Mutating a nanobody against SdhE

The target was the FAD assembly factor SdhE from an unclassified Sandarakinorhabdus: MSHDHRLRRLNFRAWHRGTKEADLLIGGFATRYAAGWNDAELRWFEAILDEQDVDVMGWAFGTIAVPPAFQGPLMDDLKKLDYVAVAMR

The starting nanobody, numbered sequentially along its chain, was: QVQLVESGGGLVQAGGSLRLSCAASGLNGIILVAGWFRQAPGKEREFVAAINVEGGTKYADSVKGRFTISRDNSKNTQYLQMNSLKPEDTAVYYCAAFTLLLSGGGLARLYWGQGTQVTVSS

All structures and binding effects described here were inferred by computation, not observed in experiments.

The first round tested L32S in the binder's CDR1, where leucine lay against target residues F61 and L81. L32S was predicted to render the binder far less potent. The variant could not be placed on the target with confidence. Serine is short and polar, and probably could not reach the hydrophobic surface that leucine had covered. The starting design remained the parent, the best design so far and the basis for the next mutation.

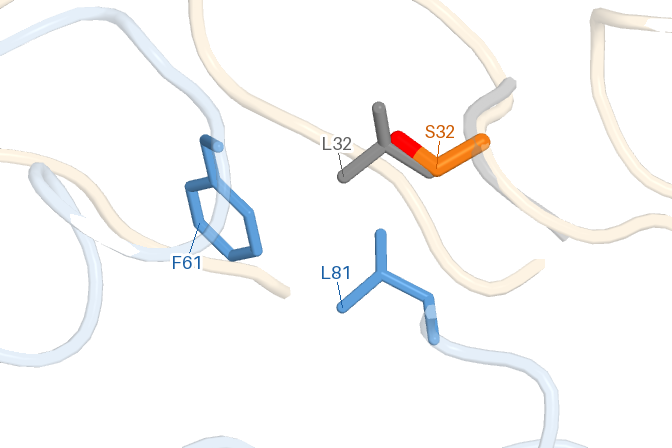
L32S is overlaid on the parent's pose near target F61 and L81, with the old side chain in gray, the new one in orange and target residues in blue. Here and below, any dashes link polar atoms that lie close in one sampled model; the description keeps to bonds found in a majority of the models.

Next came K58M in CDR2, where lysine rested on target V86. With this mutation, affinity was expected to increase. Methionine kept the contact with V86 and also lay against target D82. It is about as long as lysine but uncharged, which may have suited a position beside a valine. The variant became the parent.

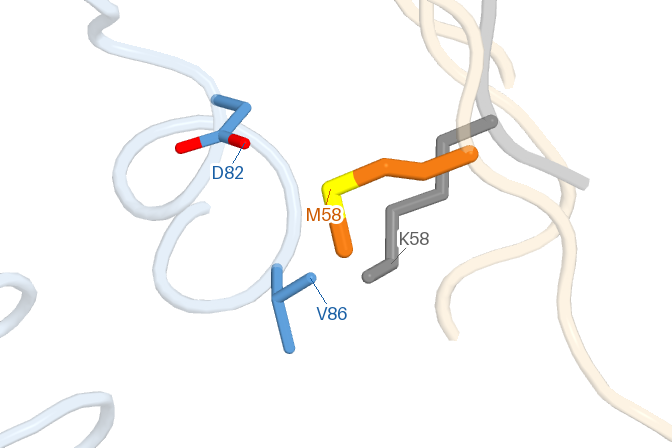
K58M is shown with target D82 and V86.

A change was then made at the base of CDR3: A96V. The alanine only grazed target M88. The predicted outcome for binding was a decline. Valine pressed against M88, and so did binder F98, but binder V33 lost contact with target A85. The added bulk may have shifted the fit, improving one contact at the expense of another. The parent kept A96.

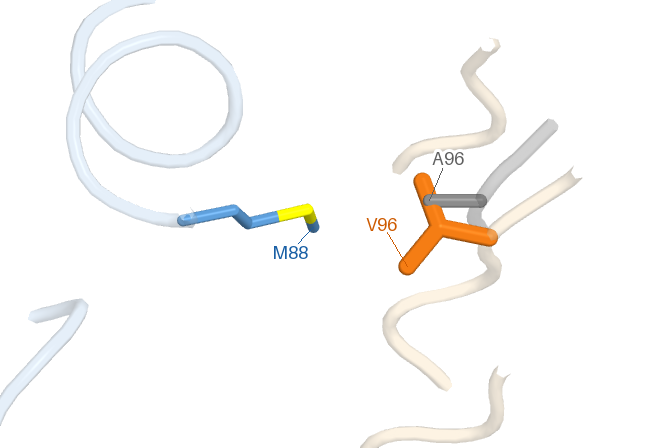
A96V is shown with target M88.

Round four tested F98R in CDR3, where the phenylalanine ring sat against target E21, F61 and V84. The computed binding outcome, relative to the parent, was a large loss. No reliable complex emerged. Arginine could in principle pair with E21, but the site was otherwise largely hydrophobic, and exchanging a ring for a charge there was probably costly. F98 stayed.

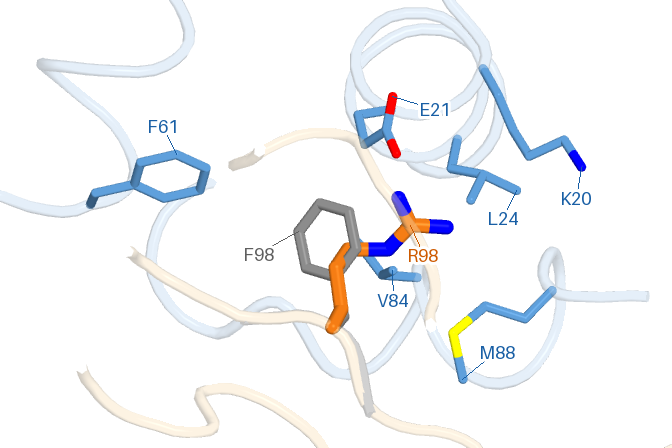
F98R is overlaid on the parent's pose among target K20, E21, L24, F61, V84 and M88.

The following round tried V33M in CDR1, where valine touched target L81 and A85. The mutation rendered the binder less potent in the prediction. Methionine retained those contacts and extended to target D82, so the contacts alone did not explain the decline. A long, flexible chain may simply have fitted less well than compact valine. The parent was unchanged.

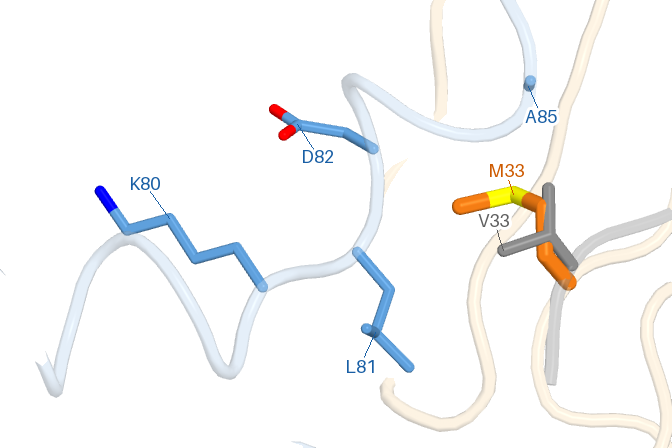
V33M is shown with target K80, L81, D82 and A85.

G106S altered a CDR3 glycine that had no consistent contact with the target. In the event of this mutation, predicted affinity stayed about where it was. Serine just brushed target T63, which suggested a position at the rim of the interface, where a small side chain mattered little. It was not carried forward.

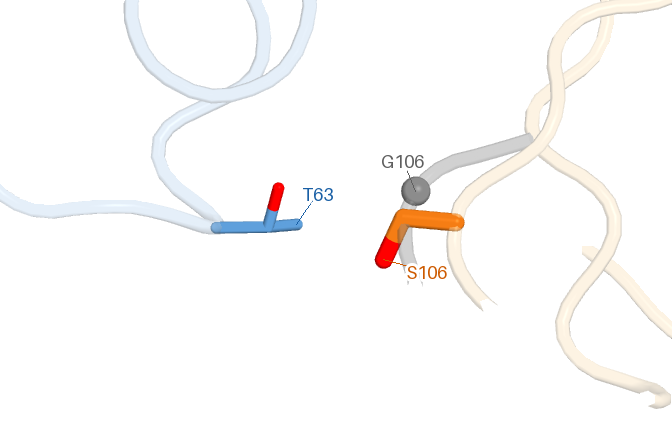
G106S is shown with target T63.

Another change was made in CDR1: L32E, replacing the leucine that covered target F61 and L81. The modelled outcome for binding was a decline, though a milder one than with serine. Glutamate still lay against both residues, and binder R45 gained a hydrogen bond to the backbone of target R89. Glutamate's longer chain probably preserved some of the packing that serine could not, but its charge was a poor match for hydrophobic neighbors. Leucine was retained.

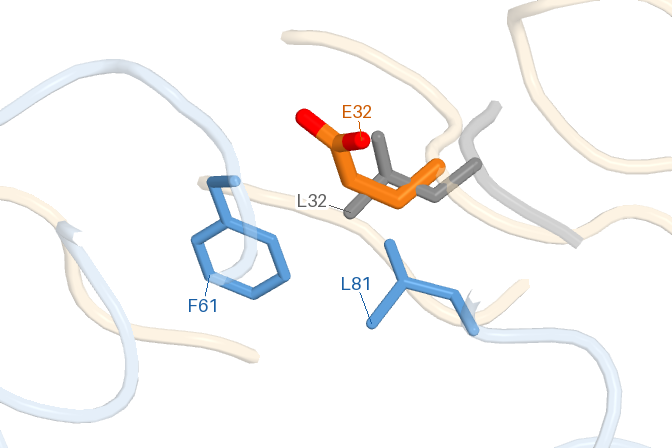
L32E is shown with target F61 and L81.

Round eight tested F98Y, adding a hydroxyl to the CDR3 ring that contacted target E21, F61 and V84. Compared with the parent, the predicted binding outcome was a large gain. Tyrosine kept those contacts, added target L24 and M88, and formed a hydrogen bond to the backbone of E21. Binder L110 also settled against E21. Unlike arginine, tyrosine preserved the aromatic ring, and its hydroxyl probably helped by finding a polar partner within a largely nonpolar site. This variant, carrying K58M and F98Y, became the parent.

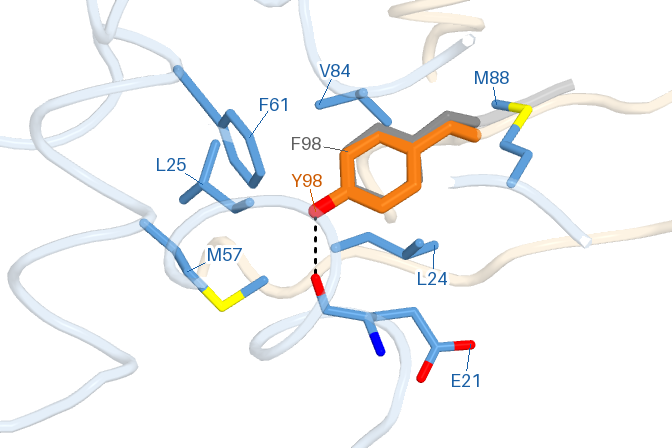
F98Y is shown with target E21, L24, L25, M57, F61, V84 and M88.

A108V enlarged a CDR3 alanine that sat against target E21 and F61. It was predicted to make the binder less potent. Valine reached target M57 as well, but binder L110 lost its packing against E21. Space here appeared to be tight, so a branched side chain may have nudged the neighboring part of the loop out of place. The parent kept A108.

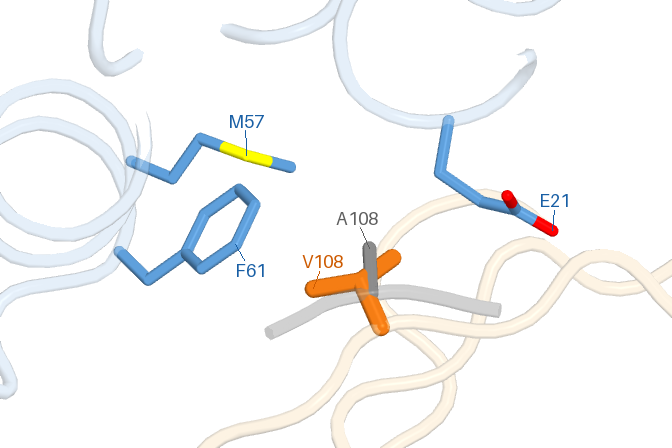
A108V is shown with target E21, M57 and F61.

The next mutation was N52T in CDR2, where asparagine formed a hydrogen bond to the backbone of target K80. With threonine in its place, affinity was expected to rise. The hydrogen bond disappeared, and threonine rested against target D82 instead. An exposed hydrogen bond often contributes little because water can serve equally well, so a snug fit may have been worth more here. N52T joined K58M and F98Y in the parent.

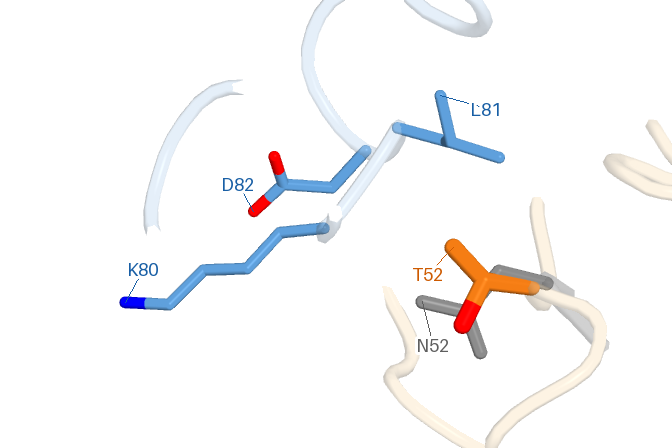
N52T is shown with target K80, L81 and D82.

A change was then made in CDR3: R109Q. The arginine had only fleeting contact with target E21. The computed outcome for binding was essentially no change. Glutamine formed a hydrogen bond to E21, but this may only have compensated for losing a positive charge near that glutamate. The parent kept R109.

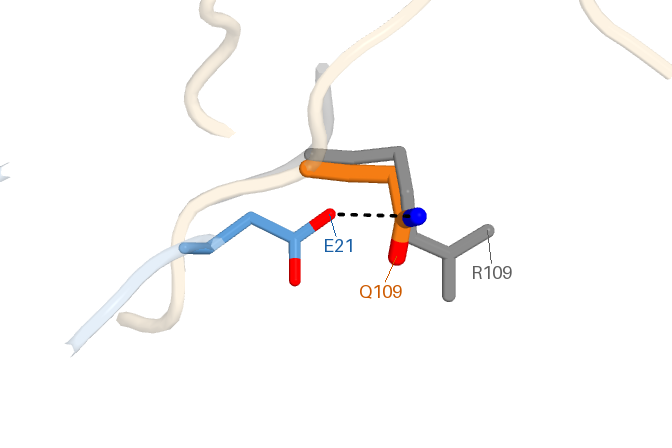
R109Q is shown with target E21.

Round twelve tested Y98K. The CDR3 tyrosine was hydrogen-bonded to the backbone of target E21 and nestled among target E21, L24, F61 and V84. Against the parent, the predicted binding outcome was a heavy loss. As with arginine, the modelling found no convincing placement for the binder. The variants at this position together suggested that the site required an aromatic ring, and that a flexible, positively charged chain could not replace it despite the nearby glutamate. Y98 stayed.

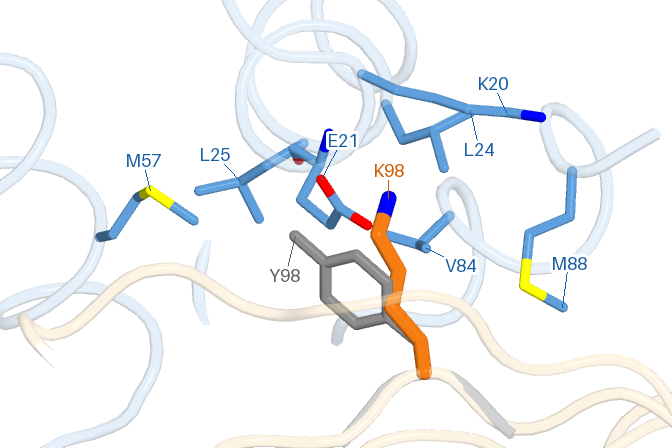
Y98K is overlaid on the parent's pose among target K20, E21, L24, L25, M57, V84 and M88.

L110K replaced a CDR3 leucine that lay against target E21 and M88 and made a backbone hydrogen bond to E21. The mutation was predicted to render the binder much less potent. The hydrogen bond and the M88 contact survived, but the packing against E21 was gone, and the new lysine sat close to target K20. Repulsion between the positive charges was a likely cause. The mutation was dropped.

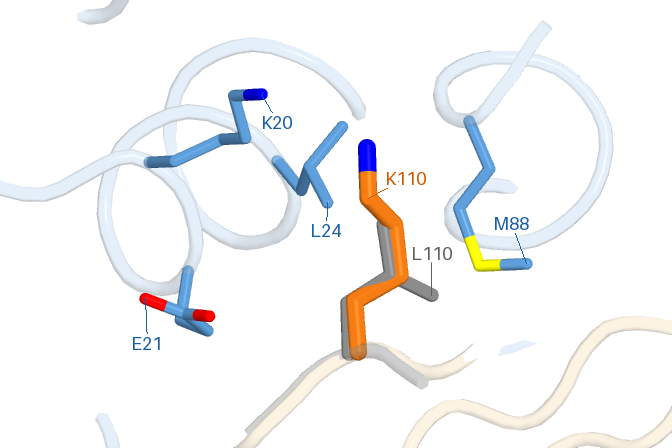
L110K is shown with target K20, E21, L24 and M88.

Next came L107M in CDR3, where leucine only skimmed target V54. With this mutation, affinity was expected to stay roughly level. Methionine made fuller contact with V54, but trading one similarly sized hydrophobic side chain for another at the edge of the site seemed to matter little. The parent kept L107.

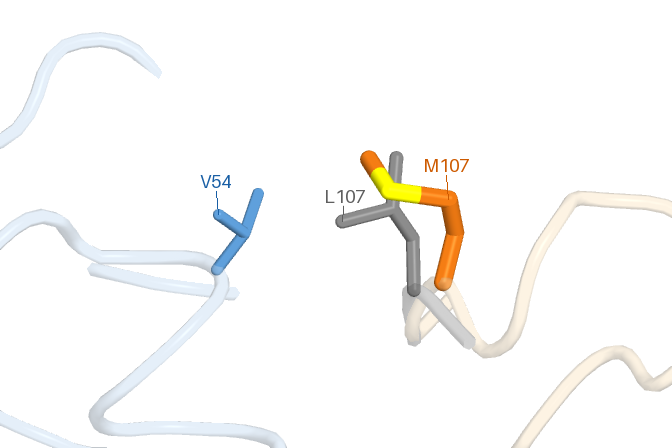
L107M is shown with target V54.

The change V33M was then made again, now in a parent that included F98Y and N52T. The CDR1 valine still touched target L81 and A85. The predicted outcome for binding was a steep decline, larger than before. This time methionine kept A85 but left L81 for target M88. The revised interface may have been less able to accommodate a long side chain, although the comparison could not single out either intervening mutation. V33 stayed.

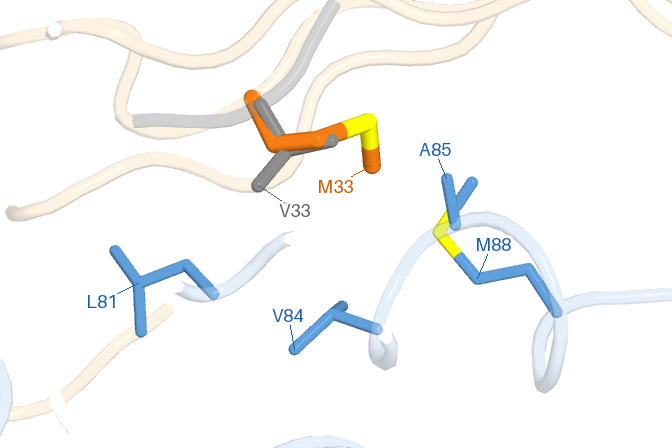
V33M is shown with target L81, V84, A85 and M88.

Round sixteen tested A108R, at the CDR3 alanine tucked against target E21 and F61. The modelled binding outcome, relative to the parent, was a large loss. The variant had no dependable bound arrangement. Together with the valine result, this suggested that the position had little room, and that any attraction to E21 could not offset arginine's bulk. Alanine was retained.

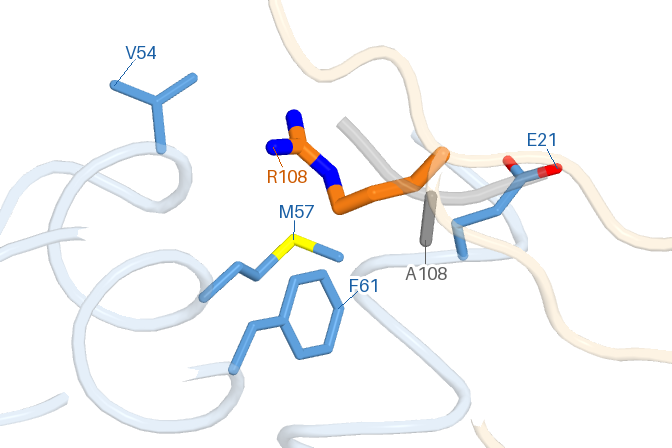
A108R is overlaid on the parent's pose among target E21, V54, M57 and F61.

V33F put an aromatic ring in place of the CDR1 valine that contacted target L81 and A85. It was predicted to leave the binder far less potent. Phenylalanine lay against target V84, A85 and M88 but no longer L81. Binder T52 also lost contact with target D82, and binder Y98 with target L24. Like methionine, the ring was probably too large for the position, and here the disturbance spread to other loops. The parent kept V33.

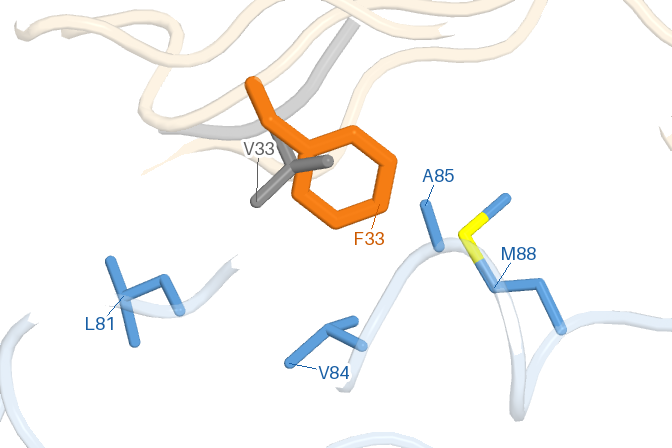
V33F is shown with target L81, V84, A85 and M88.

The best design overall therefore carried K58M, F98Y and N52T. It had a confidently modelled interface and was predicted to bind far better than the starting nanobody. Its sequence was: QVQLVESGGGLVQAGGSLRLSCAASGLNGIILVAGWFRQAPGKEREFVAAITVEGGTMYADSVKGRFTISRDNSKNTQYLQMNSLKPEDTAVYYCAAYTLLLSGGGLARLYWGQGTQVTVSS

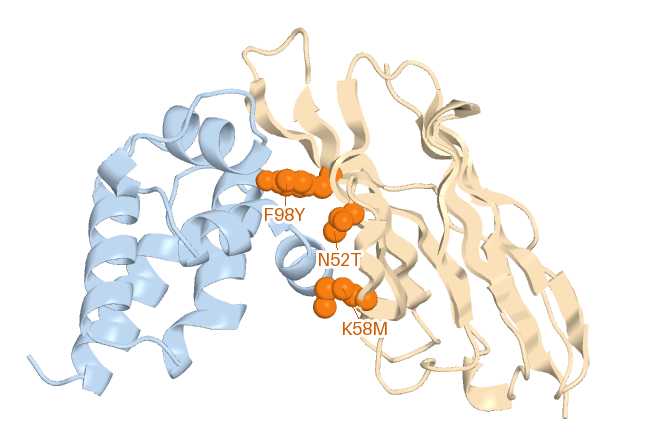
The final complex is shown with the target in pale blue, the binder in pale orange and the side chains that differ from the start as orange spheres.

For this target, the predictions favored close hydrophobic packing with well-placed hydrogen bonds to E21. Binder position 98 called for an aromatic ring among target L24, F61 and V84, preferably tyrosine, which also bonded to the E21 backbone. Leucine suited position 32, against target F61 and L81, and position 110, against target E21 and M88. Small side chains were preferred where space seemed limited: valine at 33 and alanine at 96 and 108. In CDR2, threonine at 52 and methionine at 58 were favored along target D82 and V86. Binder F37, F47, L100 and W112 also contacted the target but were never varied, while the substitutions at 106, 107 and 109 made little difference.

The predictions argued against short polar or charged side chains on the hydrophobic patch, positive charge at binder positions 98 and 108 or beside target K20, and extra bulk at 33, 96 and 108. A new contact was not enough in itself, especially when it came at the cost of packing elsewhere.